Q: What is the target, and where is the site?

A: It is an oxidoreductase from Alphaproteobacteria, or possibly one domain of it. The site is mostly helical, mixing arginines with hydrophobic side chains. Every structure and outcome here is a computed prediction, not a measurement.

Q: The target sequence is: MTVIVTDTGFAPDDWTEGFVALGAANDAEALDVPSDADPNQIPICDGLHMVRIDFPSSADGRGFTIARALRLRGYTGRLRARGHVLADQYAMARRCGFDEVEIDASLAKRQPAEQWQFRANWQAHDYQNRLRGAATG

The starting nanobody, numbered sequentially rather than by an antibody scheme, is: QVQLQESGGGLVQPGGSLRLSCAASGFTISDDDMYWVRQAPEKGLEWVSTIEAEKGTTYYKDSVKGRFTVSRDNAKNTLYLQMNSLKPEDAAQYYCATISFGPELRIYRGQGTQVTVSS

A model of the two together, with the target as the first chain:
């Protein structure tokens, strides 16, 4: 059982199309990307709507670099961090360009939705600290 | 308004060096992660380097590690890319970039500066 974390809280996984391993097929609609992938070798093509990047441990930050690179290279589709991502890391994941985080039910129970929702809403509550124009103008 | 303006590109021989600059306005450069990306003719955009907000931890694509150094001067609000031991494959239009939080994610890039490596 997996749980999807977004800015609005926990939800069931709404992606039913499945995932293709990076390099296994052309024209995939959704790619599974391992943490050791070369950020510049992940294809970005018109039919790609979802990329899921694996986090094999919470100490492995390579997936954050991959996400940043995808966004900078022009990927505008859904981007999901999957695996060992902690509630403390949710804000970092959003800053790297992830739309959502996929965790298993055991991790969701150890870190209740309130912990994730508080971190998910930090942008709304910290909005003034991030307004560079207000500080400079 | 966030604005980024790259400079310092030019023609250099293989093995040569260039320093690119990226003047930032509309935000404090140390508050955001900053990036260098590049695009060779008829190729896609390629991530080159990252310097993280605050602490300034740096990351590089494998093929430029040890040759390129990203840095910033917070007093001048300017990002730099020192490129040493340049190779023909480094020839590209170079852009600095940042990702901004807001109601939605936004990617900001400058106009770019051209690096040409030829004998």
């Amino acid at each position: 059982m997996t749980v999807i974390v977004t800015d609005t809280g926990f939800a069931p996984d709404d992606w039913t199309e499945g995932f293709v391993a990076l390099g296994a097929a052309n024209d995939a609609e959704a790619l599974d990307v391992p943490s050791d992938a070369d950020p510049n070798q992940i294809p970005i093509c018109d039919g790609l709507h979802m990329v899921r990047i694996d986090f094999p441990s919470s100490a492995d930050g390579r997936g954050f670099t991959i996400a940043r690179a995808l966004r900078l290279r022009g990927y505008t589709g859904r981007l999901r961090a999957r695996g060992h991502v902690l509630a403390d890391q949710y804000a970092m994941a959003r800053r790297c360009g992830f739309d959502e985080v996929e965790i298993d039910a055991s991790l969701a129970k150890r870190q209740p939705a309130e912990q994730w929702q508080f971190r998910a809403n930090w942008q709304a509550h910290d909005y003034q600290n991030r307004l560079r124009g207000a500080a400079t103008g | 308004q966030v604005q980024l303006q790259e400079s310092g590109g030019g023609l250099v021989q293989p093995g040569g060096s260039l320093r690119l600059s990226c003047a930032a306005s509309g935000f404090t450069i140390s508050d955001d992660d900053m990036y260098w990306v590049r695009q060779a003719p008829e190729k896609g955009l390629e991530w080159v380097s990252t310097i993280e907000a605050e602490k300034g931890t740096t990351y590089y694509k494998d093929s430029v590690k040890g040759r390129f150094t990203v840095s910033r001067d917070n007093a001048k609000n300017t990002l730099y890319l020192q490129m040493n031991s340049l190779k023909p494959e480094d020839a590209a239009q170079y852009y600095c970039a940042t990702i901004s939080f807001g109601p939605e994610l936004r990617i900001y890039r400058g106009q770019g500066t051209q690096v040409t490596v030829s004998s």

With the best design so far as the template, what does I99M+G102D do?

A: In the binder's CDR3, Ile99 rests against target Leu72, while Gly102 has no lasting contact. Predicted binding is much stronger, and this candidate becomes the template. Met99 reaches target Arg68 as well as Leu72, and Asp102 grazes Arg132. Flexible methionine may fit the surface better, and an acid may suit the positive site, but neither swap is isolated.

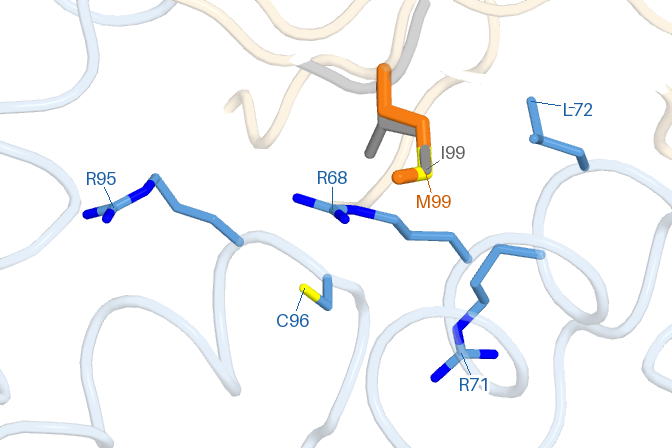
I99M is shown with the old side chain gray, the new one orange, and target residues including Arg68 and Leu72 blue. Dashes in these pictures mark polar contacts in a single prediction; the text goes by what most predictions agree on, which may be fewer bonds.

Q: What about D33A+Y59N?

A: Binder Asp33, in CDR1, forms a salt bridge with target Arg68; Tyr59, in CDR2, brushes Thr65 and Arg68. The pair is predicted to be strongly deleterious. Ala33 hardly reaches Arg68, and binder Glu52 stops packing there. Asn59 hydrogen-bonds to Thr65, but the lost charge pairing probably outweighs that.

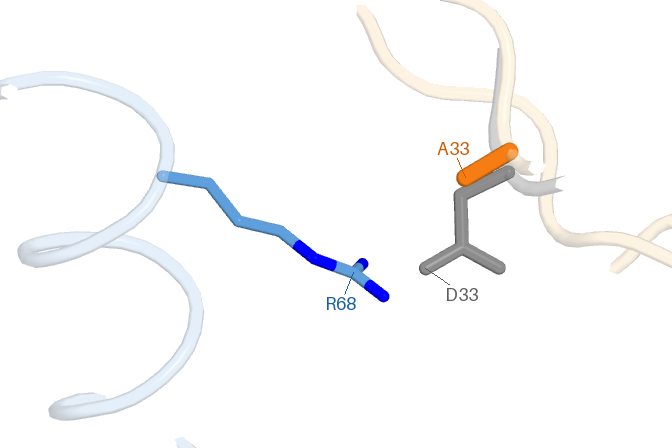
D33A is shown with target Arg68.

Q: And Y59R+F101V?

A: Tyr59 has those same light contacts. Phe101, in CDR3, lies against target Arg95, Gly97 and Trp122, with a backbone hydrogen bond to Gln123. Predicted binding is much weaker, and no reliable pose emerges. Valine may be too small to replace the ring, or the added arginine may repel the site.

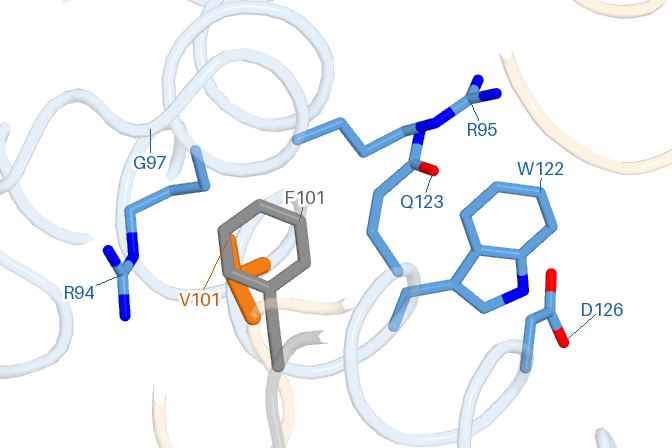
F101V appears with target residues including Arg95, Trp122 and Gln123.

Q: How does T28W+M99Q fare?

A: Thr28, in CDR1, has no regular partner, while Met99 covers target Arg68 and Leu72. This candidate is predicted to be highly deleterious, and its placement is uncertain. Polar glutamine may suit that patch poorly, though the bulky tryptophan could also be responsible.

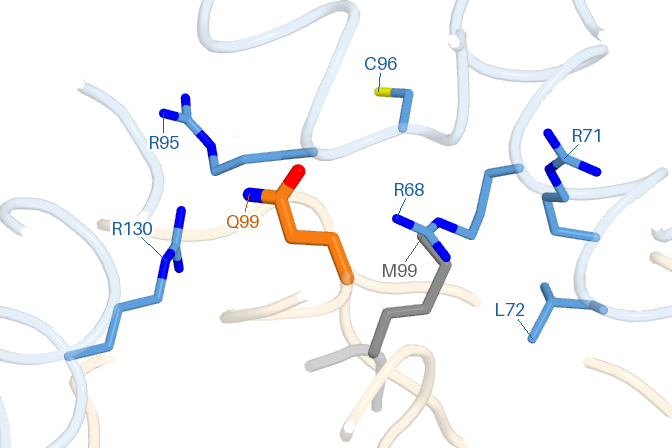
M99Q appears with target residues including Arg68, Arg71 and Leu72.

Q: What happens with Y35V+I107V?

A: Tyr35, in CDR1, hydrogen-bonds to target Arg68 and leans on it and Leu72; Ile107, in CDR3, also meets Leu72. Predicted binding is far weaker. The nanobody sits differently, with Val35 disengaged and Val107 on target Leu131. Shrinking both side chains probably removes support for the earlier pose.

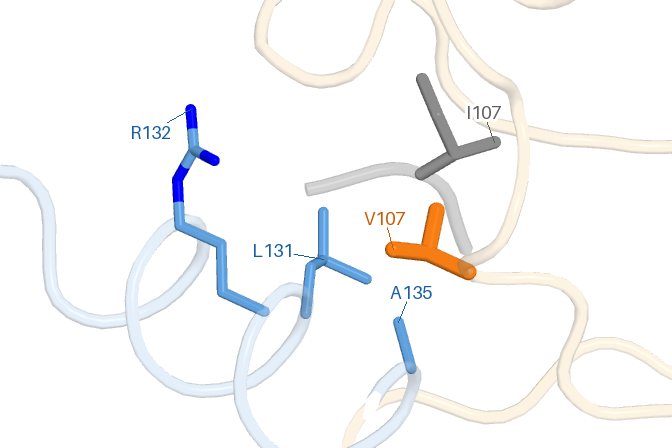
I107V is shown near target Leu131 and Arg132, with the old binder laid onto the new pose.

Q: And T98D+F101Y?

A: Within CDR3, Thr98 makes no stable contact, and Phe101 occupies the patch around target Arg95 and Trp122. The swaps are predicted to be strongly deleterious. Without a dependable pose, the cause is unclear: the new charge might disturb the loop, or the hydroxyl might fit poorly.

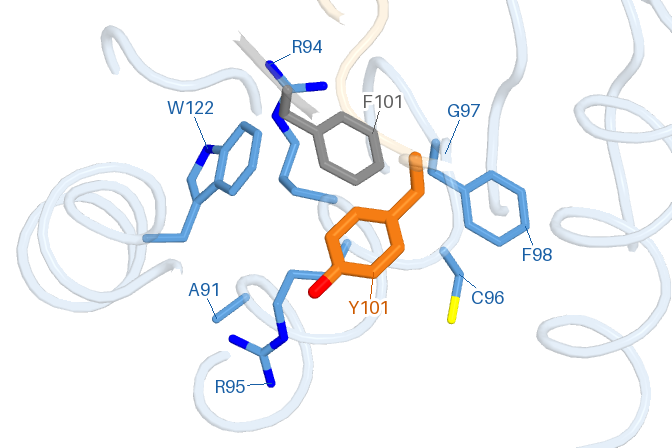
F101Y is shown near target Arg95 and Trp122, with the variant laid onto the earlier design's pose.

Q: What does K55D+R106T do?

A: Neither Lys55 in CDR2 nor Arg106 in CDR3 consistently touches the target. Predicted binding is stronger, so both swaps join the template. The new residues make no lasting contacts either, leaving the gain unexplained by direct interactions. A more negative binder may simply suit an arginine-rich site.

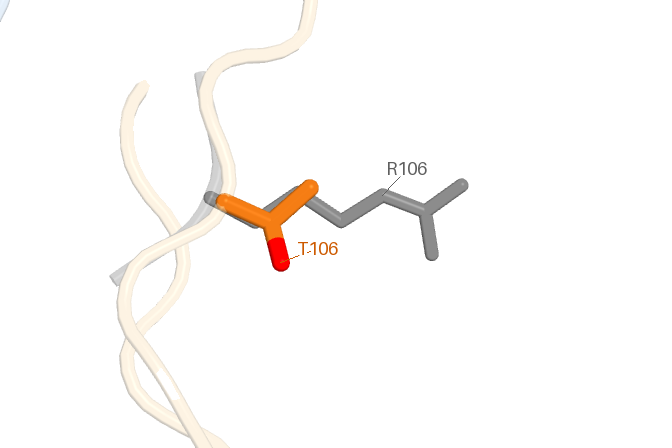
R106T is shown with no target residue close enough to draw.

Q: How about T28I+D102N?

A: Binder Thr28 and Asp102 both lack steady partners in this template. The change is predicted to be roughly neutral, and the template stays. Ile28 and Asn102 are likewise unengaged, although binder Glu52 loses its packing against target Arg68. The charge at position 102 appears dispensable here.

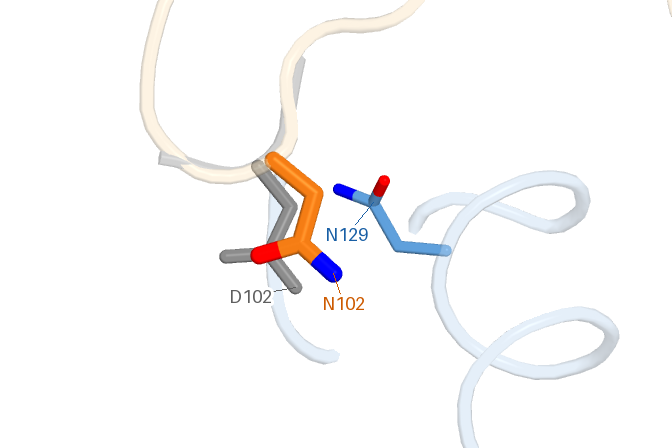
D102N is shown with target Asn129.

Q: And D33E+Y35S?

A: Binder Asp33 pairs with target Arg68, while Tyr35 holds Arg68 and Leu72. Predicted binding is weaker. Glu33 bridges to both Arg68 and Arg95, but Ser35 only skims the tyrosine's partners, and binder Phe101 loses its hydrogen bond to target Gln123. An extra salt bridge apparently cannot replace the aromatic packing.

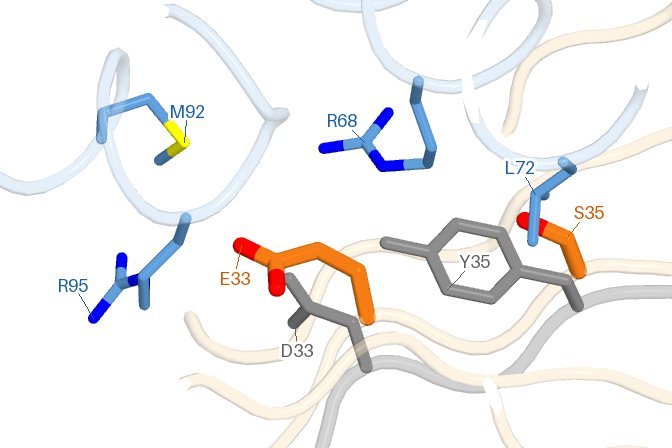
D33E+Y35S appears with target Arg68, Leu72, Met92 and Arg95.

Q: What comes of D31F+T50W?

A: Asp31, in CDR1, has no persistent contact; Thr50, in CDR2, sits against target Arg68. Together the swaps are predicted to be deleterious. Phe31 gains packing with target Tyr127 and Leu131 and a backbone hydrogen bond to Gln128. Trp50 still meets Arg68, but binder Glu52 loses its salt bridge there, perhaps crowded out by the large ring.

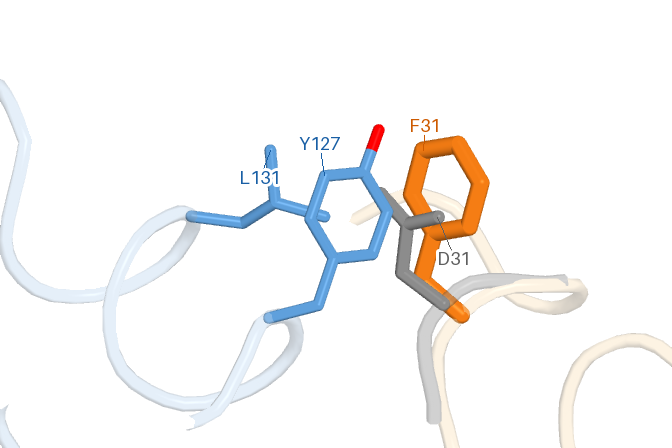
D31F is shown with target Tyr127 and Leu131.

Q: What about D32L+F101Y?

A: Asp32, in CDR1, is unengaged in this template, while Phe101 contacts target Arg95, Trp122 and Gln123. Predicted binding is about unchanged, so neither swap is kept. Leu32 finds no partner, and Tyr101 retains only Arg95. Tyrosine seems tolerable, which points toward T98D in the earlier pairing, although the templates differ.

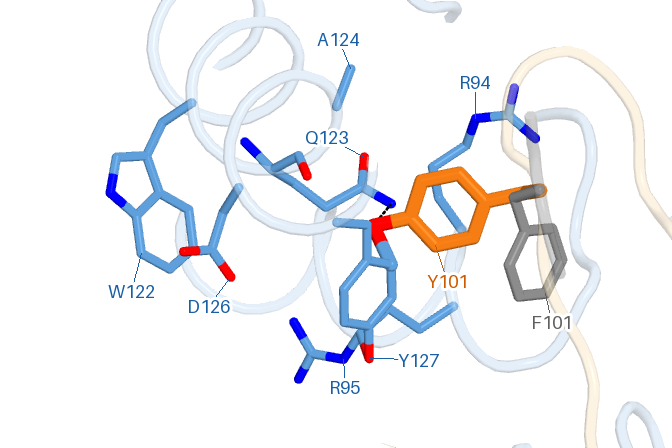
F101Y appears with target residues including Arg95, Trp122 and Gln123.

Q: How does D31L+S100Y fare?

A: Binder Asp31 has no regular partner, and Ser100, in CDR3, grazes target Arg132. For this candidate, predicted binding is weaker. Leu31 brushes target Tyr127 and Tyr100 lies against Gln128, but binder Phe101 loses its backbone hydrogen bond to Gln123. A bulky neighbor may pull it out of position.

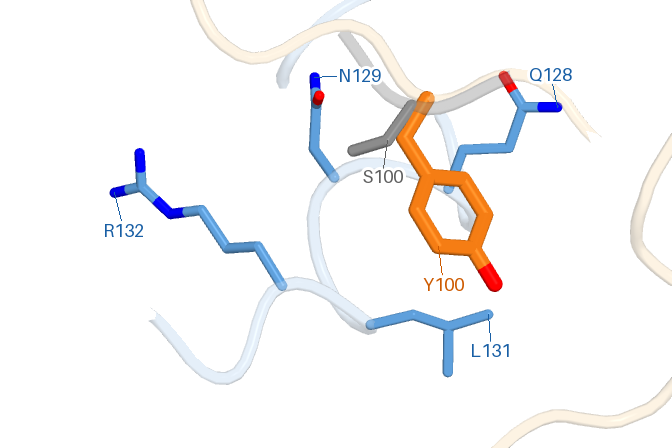
S100Y appears with target Gln128, Asn129, Leu131 and Arg132.

Q: And E52P+I107L?

A: Glu52, in CDR2, packs against target Arg68 and forms a salt bridge with it; Ile107 lightly touches Arg71 and Leu72. The pair is predicted to be severely deleterious. The pose shifts: Pro52 meets Leu72, Leu107 disengages, and binder Tyr35 and Val37 lose their earlier packing. Proline removes the charge and may distort the loop.

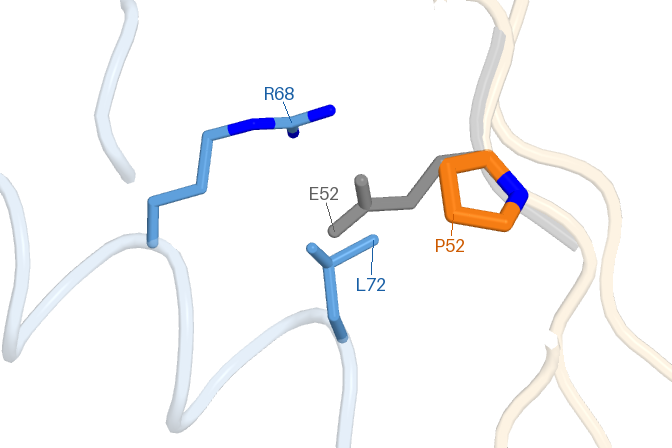
E52P is shown with target Arg68 and Leu72, with the old binder laid onto the new pose.

Q: What does D33T+T50V do?

A: Binder Asp33 and Thr50 both engage target Arg68, by salt bridge and packing respectively. Predicted binding is much weaker, with no trustworthy arrangement to inspect. Losing the acid is a plausible cause, as with D33A, but neither candidate isolates it.

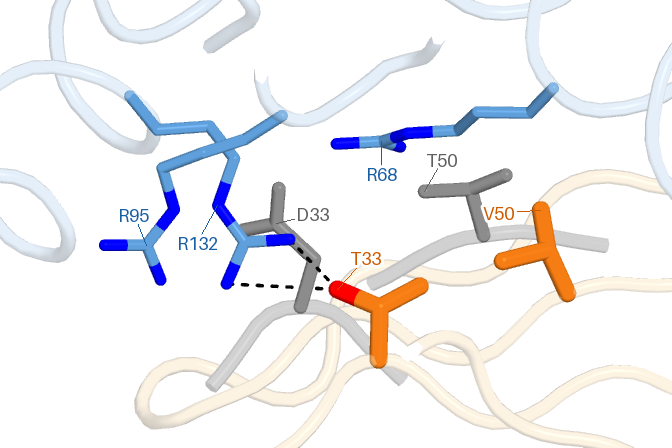
D33T+T50V appears with target Arg68, Arg95 and Arg132.

Q: How about E54M+I107L?

A: Glu54, in CDR2, makes no lasting contact, and Ile107 skims target Arg71 and Leu72. These swaps are predicted to be deleterious. Leu107 settles against Leu72, while binder Met99 loses Arg68 and Leu72. Leucine may displace the methionine, and removing a negative charge may also cost something.

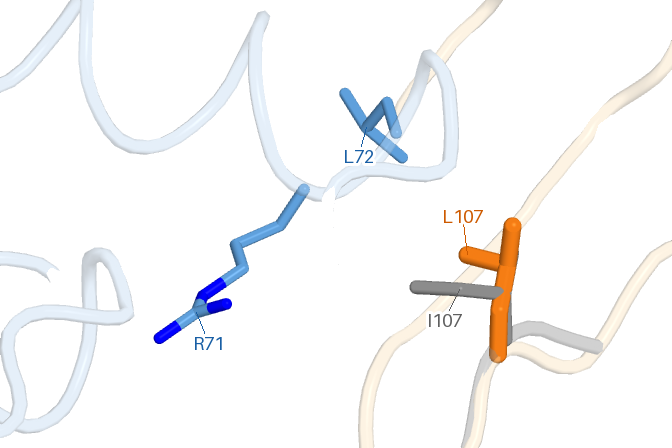
I107L is shown with target Arg71 and Leu72.

Q: Which design is best overall?

A: The one carrying I99M+G102D+K55D+R106T. Its predicted binding is much stronger than the starting nanobody's, and its interface is modelled with confidence.

Its sequence is: QVQLQESGGGLVQPGGSLRLSCAASGFTISDDDMYWVRQAPEKGLEWVSTIEAEDGTTYYKDSVKGRFTVSRDNAKNTLYLQMNSLKPEDAAQYYCATMSFDPELTIYRGQGTQVTVSS

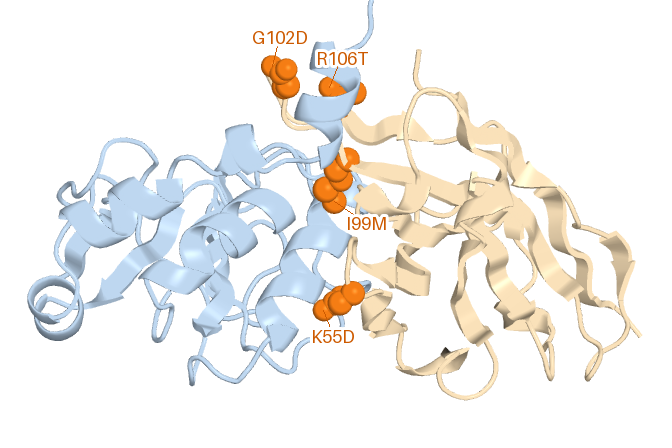
The final complex shows the target pale blue, the binder pale orange, and side chains differing from the start as orange spheres.

Q: What does this target want from a binder?

A: The predictions favor surrounding target Arg68 with acids at binder positions 33 and 52, tyrosine at 35 and a compact residue at 50. They also favor flexible, hydrophobic Met99 across target Arg68, Arg71 and Leu72, and an aromatic ring at 101 against Arg95. Binder framework residues Val37 and Trp47 add packing, though no swap tests them.

Less positive charge seems helpful even outside the contacts. The changes to avoid appear to be removing those acids, shrinking the rings at 35 or 101, and adding bulk at 50 or 100, even when new contacts form. Because the swaps all come in pairs, each single-position preference remains an inference.